# Side-chain replacements in a minibinder against a Chitinophaga DinB protein

The target was a DinB superfamily protein from Chitinophaga: MRQELVNEIEATGNALLKTISSFSEEQLNALPFEGSWTAGQVAEHVVKAGDCGILYGNTAPTDREPDAKAPAIRDLFLNYTLKFQAAEDILPTQESHLKAALLQDLRQTWDKVIAAAQTIPLEDTCLDFEVPGFGPLTRYEWLQLINVHTQRHVHQLENIKARLTAA

The starting design was a 76-residue minibinder: SLSREERILLAVVEFFRRNITSANRGLVLDAISLALQEAIEQGELDVDYAVENEILTEEQAKEFRRFAREEFGLEV

Backbone model:
């Protein structure tokens, strides 16, 4: 459970950083099409989504398999036939981004995710926040959620890059 | 005895009514968007049925439709 989770999170972080590094700063701030986020805005969103605060809050013992919800979480986020819609009230706060600053923020965020995955007790249920539709999640399930959410955004970034280079 | 889709409807209305702010809010809203789109594609999201069966009030249904349209560009 733990080692496989850590390995996957490390691979996700490597893919994220490699993909962002492949954009020029101009490309990071270019709209690939009307109504889209820029790659910089996607990266800002991923930094915020990688916050581990929920993992260090109030917890309780789990009375189910501690990974029981992970398959449903993965199936939802890795279904790339579903369209990615940006909610208006979660729009990024920055209109333009510096590449070096984004890479630093992403690296710092992902180092914390990796460190949490390596050290935190994984089987307890986090109580401070629930994902609508899934209910309370264990620390393992929250880490998988952060991980697959980021994998989906790496896929989005690859599509953005393809759109910008085809134009 | 509520279905998964009916539980999603109630959870979404409550999430937006509380105006919860956290660093992970964007992650959760992405999860909501994907879950709603999946339910719409499967033909399993029926807001009128939820009102008829008292799963949602009329006010909650109006709020849900407004949130879906305004936040995610989804017509339900």
């Amino acid at each position: 459970m733990r080692q496989e989770l850590v390995n996957e999170i490390e691979a996700t972080g490597n893919a994220l950083l490699k993909t962002i590094s492949s954009f020029s700063e101009e490309q990071l701030n270019a709209l690939p099409f009307e109504g889209s986020w820029t790659a910089g805005q996607v990266a800002e969103h991923v930094v915020k989504a990688g916050d581990c605060g929920i993992l260090y809050g109030n917890t309780a013992p789990t009375d189910r398999e501690p990974d029981a919800k992970a398959p449903a979480i993965r199936d939802l986020f890795l279904n790339y036939t579903l369209k990615f819609q940006a909610a208006e009230d979660i729009l990024p706060t920055q209109e333009s981004h510096l590449k070096a600053a984004l890479l630093q923020d992403l690296r710092q965020t992902w180092d914390k995710v990796i460190a949490a995955a390596q050290t935190i007790p994984l089987e307890d249920t986090c109580l401070d926040f629930e994902v609508p539709g899934f209910g309370p999640l264990t620390r393992y399930e929250w880490l998988q959620l952060i991980n697959v959410h980021t994998q989906r955004h790496v896929h989005q970034l690859e599509n953005i890059k393809a759109r910008l280079t085809a134009a | 005895s509520l279905s998964r889709e009916e539980r999603i409807l109630l959870a979404v209305v409550e999430f937006f009514r509380r105006n919860i702010t956290s660093a992970n809010r964007g992650l959760v809203l992405d999860a909501i968007s994907l879950a709603l789109q999946e339910a719409i594609e499967q033909g399993e999201l029926d807001v009128d049925y939820a009102v008829e069966n008292e799963i949602l009030t009329e006010e909650q249904a109006k709020e849900f439709r407004r949130f879906a349209r305004e936040e995610f560009g989804l017509e339900v």

The site combined helices and loops. The binder's second helix lay against the target's L76, F77, L145, I146 and histidines H45, H149 and H153, between target loops carrying L82 and F84 on one side and F129 and P132 on the other.

Every structure here was modelled, and every effect on binding was judged from a computed interface, with nothing measured.

## E38Q

We begin with E38Q in the binder's second helix, which left predicted affinity essentially unchanged. Glutamate and glutamine both rested against the target's L76 and L82, so the charge seemed to matter little in this setting. The starting design remained the current lead.

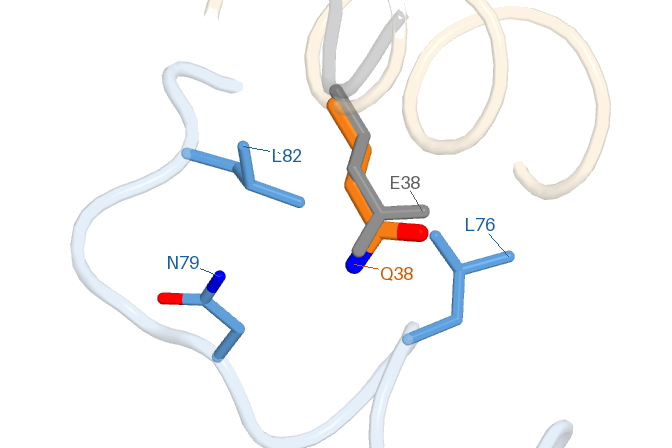
E38Q beside target L76, N79 and L82, with the old side chain gray, the new one orange and target residues blue. Only one of the repeated predictions is pictured each time, with dashes for its possible hydrogen bonds; the text counts only contacts that most of the models share.

## D30M

With D30M, also in the second helix, predicted affinity increased. Aspartate had hydrogen-bonded to the target's H45, H149 and H153, whereas methionine packed against target F77, H149, R152 and H153. The binder shifted, and its Q37 and E54 gained hydrogen bonds to the target backbone. A flexible nonpolar chain may suit this partly aromatic patch better than a charge that is costly to bury. This mutant became the current lead.

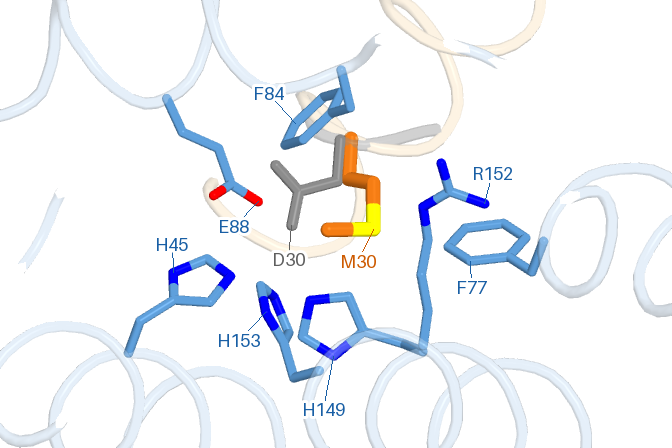
D30M with target H45, F77, H149, R152 and H153.

## G26P and A31L

Pairing G26P with A31L in the second helix sharply decreased predicted affinity. Glycine had grazed the target's H45, and alanine had sat against target F77. The mutant had no reliable placement, and this pair alone could not show which replacement was responsible.

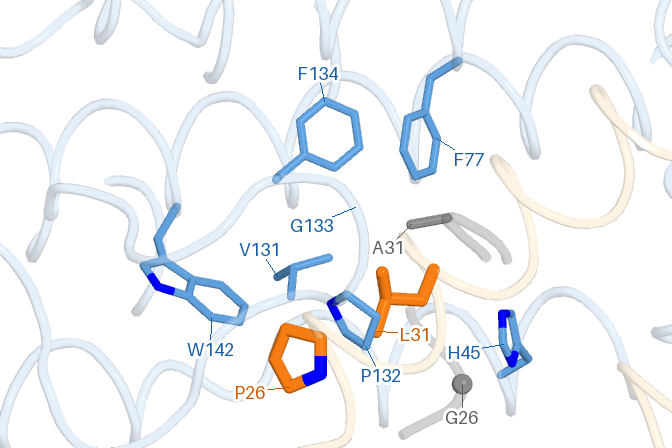
G26P and A31L laid onto the earlier design's pose, near target H45, F77 and F134.

## E38Q

E38Q, now made alongside M30, brought a large decrease in predicted affinity. Glutamine added target L76 to the existing L82 contact, but the binder moved and lost the backbone hydrogen bonds made by its Q37 and E54. A previously neutral replacement thus behaved differently in a new background.

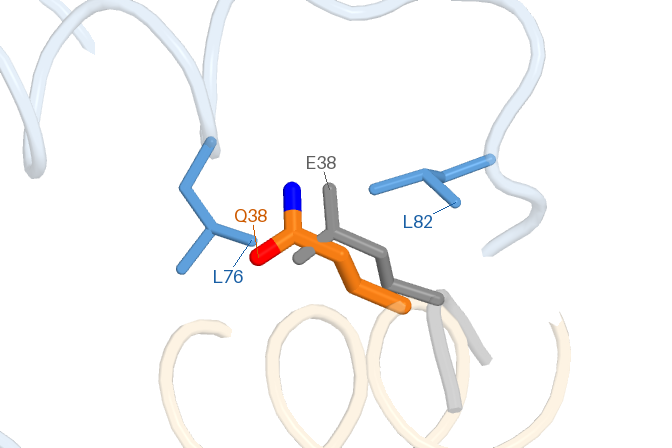
E38Q with target L76 and L82.

## M30W and N53Y

Predicted affinity fell steeply with M30W and N53Y. Methionine had nestled by the target's F77 and histidines, while asparagine, in the binder's third helix, had only brushed target G133. No dependable pose emerged, and either large ring might have crowded the interface.

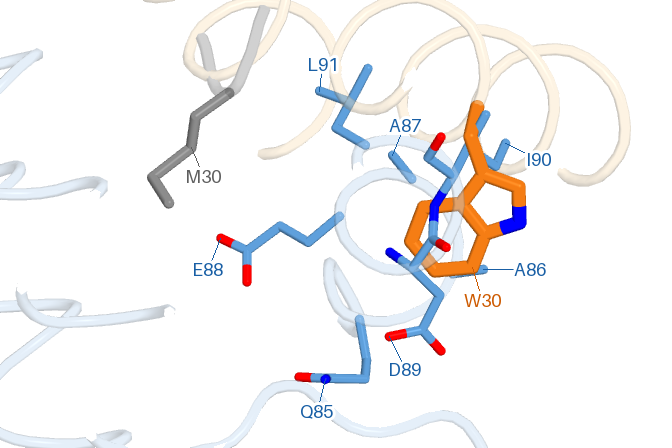
M30W laid onto the earlier design's pose, near target A87, E88 and I90.

## F16H and M30D

The mutant carrying F16H and M30D showed decreased predicted affinity. In the first helix, histidine failed to keep phenylalanine's contact with target P132. Aspartate recovered its hydrogen bonds to the target histidines, but the binder shifted and gave up those from its Q37 and E54. The result agreed with a preference for M30, although F16H may have contributed.

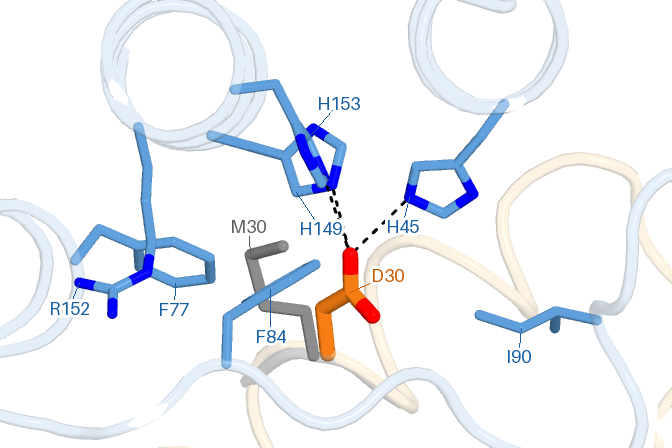
M30D with target H45, F84, H149 and H153.

## L34V and E41D

L34V with E41D, both in the second helix, greatly decreased predicted affinity. Leucine had reached the target's L76, F77, L82 and R152, while glutamate had skimmed target T81 and L82. The model could not place the mutant confidently. Valine is shorter and less comfortable in a helix, making it a plausible but unproven cause.

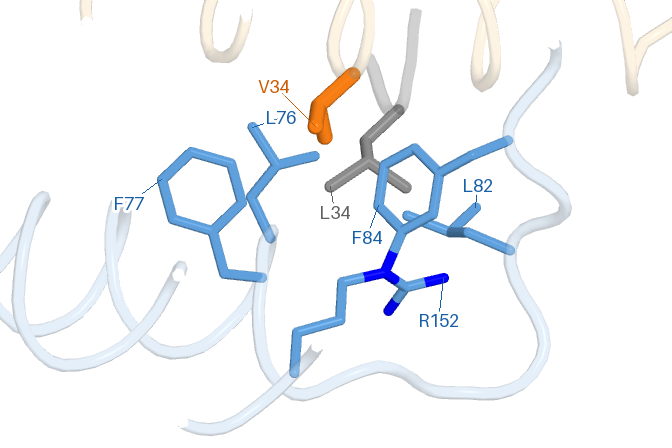
L34V with target L76, F77, L82 and R152.

## L27W and V28I

A large drop in predicted affinity followed L27W and V28I. These second-helix neighbours had packed on the target, leucine against A49, L145, I146 and H149, and valine against F129. The mutant's position was uncertain, perhaps because this snug region lacked room for added bulk.

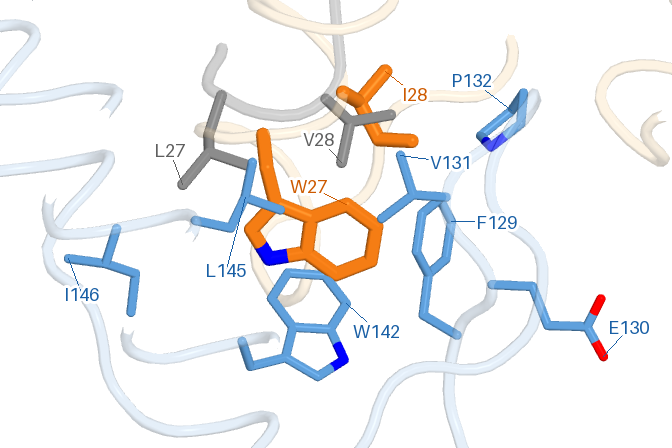
L27W and V28I laid onto the earlier design's pose, near target F129, W142, L145 and I146.

## A31L

On its own, A31L strongly decreased predicted affinity. Leucine kept alanine's contact with target F77 and also reached target F134, yet more contact did not help. A small side chain probably lets the helix sit closer. This replacement could have accounted for the earlier loss with G26P.

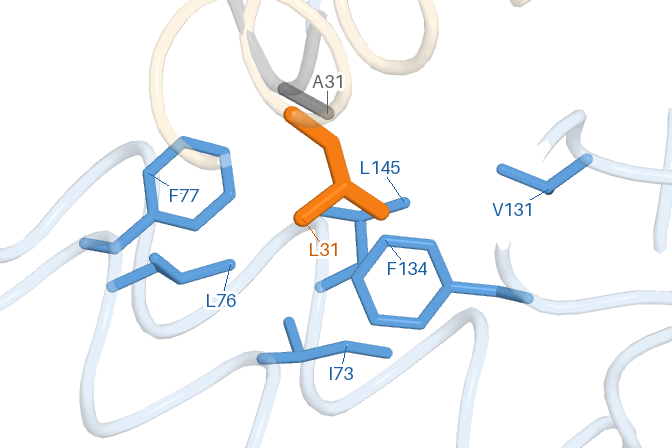
A31L with target F77 and F134.

## R25K and E38Q

Combining R25K with E38Q increased predicted affinity, giving a new current lead. At position 25, in the second helix, neither arginine nor lysine held a steady target contact. Q38 again touched target L76 and L82, and the binder's N24 gained a hydrogen bond to the backbone of target A49. Since E38Q alone had fared badly on the same lead, lysine made the difference between those mutants, though its own contacts did not explain how.

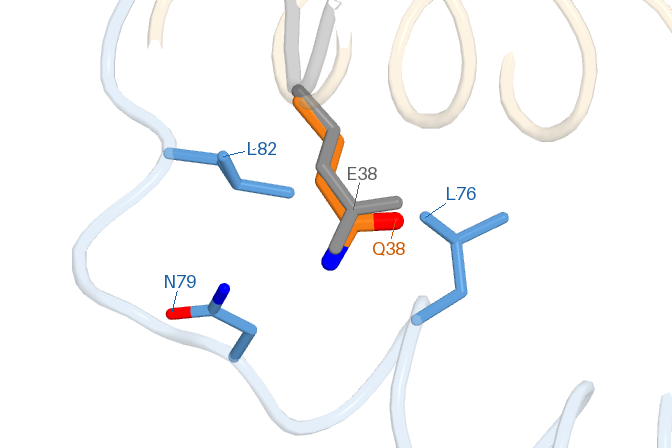
E38Q with target L76, N79 and L82.

## L10E and L29E

Predicted affinity decreased markedly with L10E and L29E. The binder's L10, in the first helix, had lain against target F84 and A86, and its L29, in the second, against target I90. No convincing pose remained. Charges probably suited these nonpolar surroundings poorly, though the two were not tested separately.

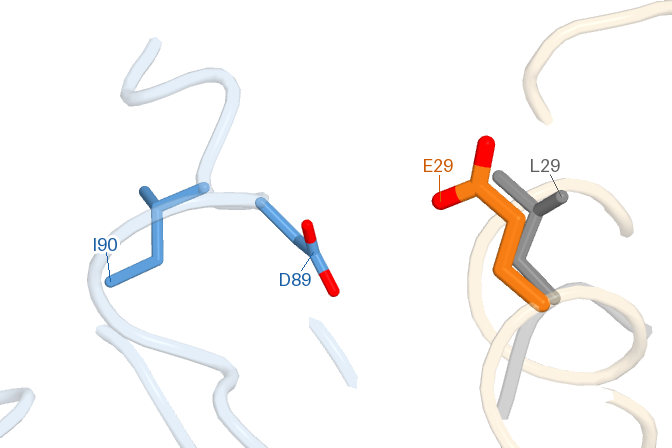
L29E with target D89 and I90.

## L10I and M30D

L10I together with M30D produced a steep decrease in predicted affinity. Isoleucine lost leucine's hold on target F84 and A86, and aspartate returned to hydrogen bonding with the target histidines. As the binder moved, its E6 and L9 also left target F84. Either replacement might have loosened the first helix's grip there.

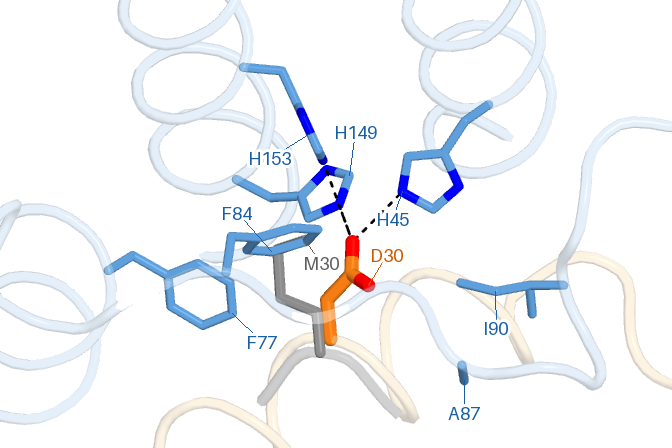
M30D with target H45, F84, H149 and H153.

## E6D and E41D

Shortening two glutamates, through E6D and E41D, decreased predicted affinity by a wide margin. The binder's E6, in the first helix, had packed on target F84, while its E41 had only brushed target T81 and L82. The mutant lacked a reliable pose. Aspartate keeps the charge but has less reach and favors helices less, which may have mattered at either position.

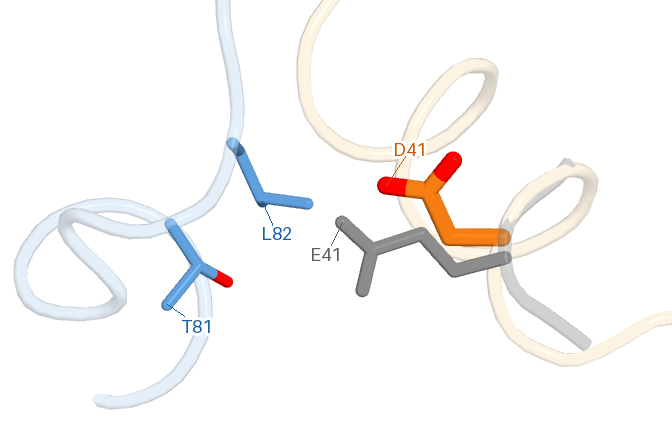
E41D with target T81 and L82.

## N24Y and E41L

For N24Y with E41L, predicted affinity was far lower. In the loop before the second helix, asparagine had hydrogen-bonded to the backbone of target A49 and D51. Tyrosine instead bonded to target D51 and the I54 backbone and packed against target I54, F129 and W142, while leucine merely grazed target L82. The binder shifted, pulling its E6, L9 and L10 off target F84, a loss that may have outweighed the local gains.

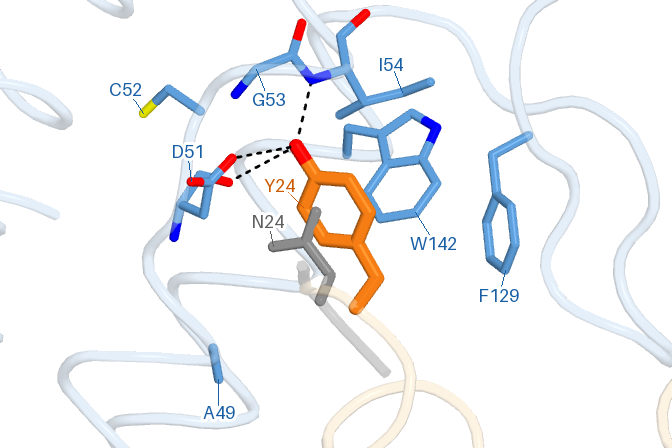
N24Y with target D51, I54, F129 and W142.

## L9W and I55R

L9W and I55R together caused a large decrease in predicted affinity. The first-helix leucine had packed on target F84, and the loop isoleucine had lightly touched target P132 and G133. Neither new side chain kept a steady contact. The binder's K25 gained a salt bridge to target D89, apparently too little to offset its E6, L10 and Q37 losing their packing on target F84.

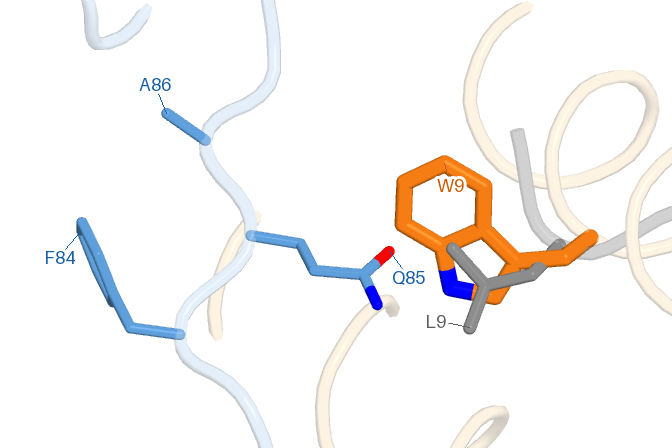
L9W with target F84, Q85 and A86.

## G26P and A35Q

With G26P and A35Q, predicted affinity increased, and the mutant became the current lead. Alanine had scarcely reached target L76, whereas glutamine packed on target L76 and F134 and hydrogen-bonded to the backbone of target P132. Proline only brushed target H45 and K48, and sat near the start of the second helix, where its ring is usually tolerated. The binder's L27 also gained target W142. Glutamine's reach offered an appealing explanation, but the two contributions were not separated.

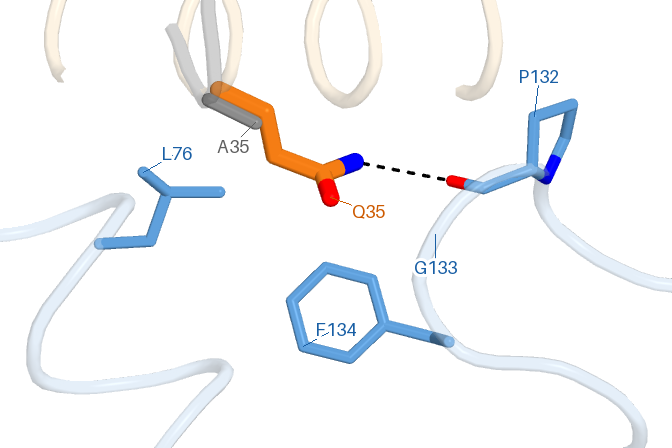
A35Q with target L76, P132, G133 and F134.

## The final design

The best design overall carried R25K, G26P, D30M, A35Q and E38Q: SLSREERILLAVVEFFRRNITSANKPLVLMAISLQLQQAIEQGELDVDYAVENEILTEEQAKEFRRFAREEFGLEV

Its interface was modelled confidently, and its predicted affinity was far above that of the start.

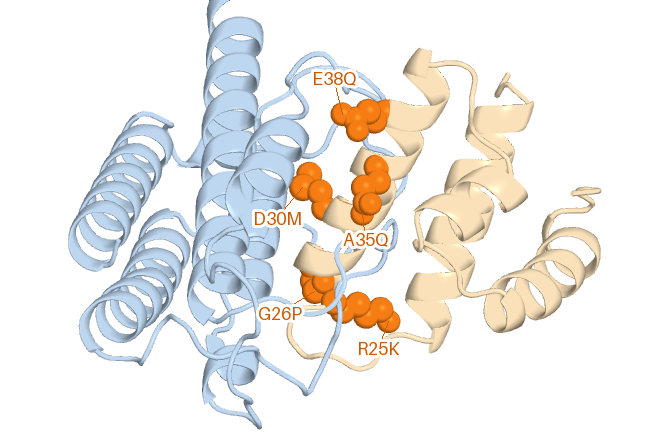
The final complex, with the target pale blue, the binder pale orange and side chains differing from the start as orange spheres.

## What the target wants from a binder

The predictions favored a second helix with a closely fitted nonpolar face: L27 against target L145 and I146, V28 and I32 at target P132, and L34 against target L76, F77 and L82. The clearest single-position preferences were methionine over aspartate at 30 and small alanine over leucine at 31.

Around that face, they favored glutamines at binder positions 35 and 37, able both to pack and to hydrogen-bond with the target backbone, as binder E54 also did through its own backbone. The binder's L9 and F16 supplied nonpolar contacts to target F84 and P132. Its P26 was favored only in company with Q35, and its Q38 only with K25.

Mostly on the evidence of paired replacements, the predictions argued against bulky rings at binder positions 9, 24, 27 and 30, charges at 10 and 29, shorter side chains at 6, 34 and 41, and changes that pulled the first helix away from target F84.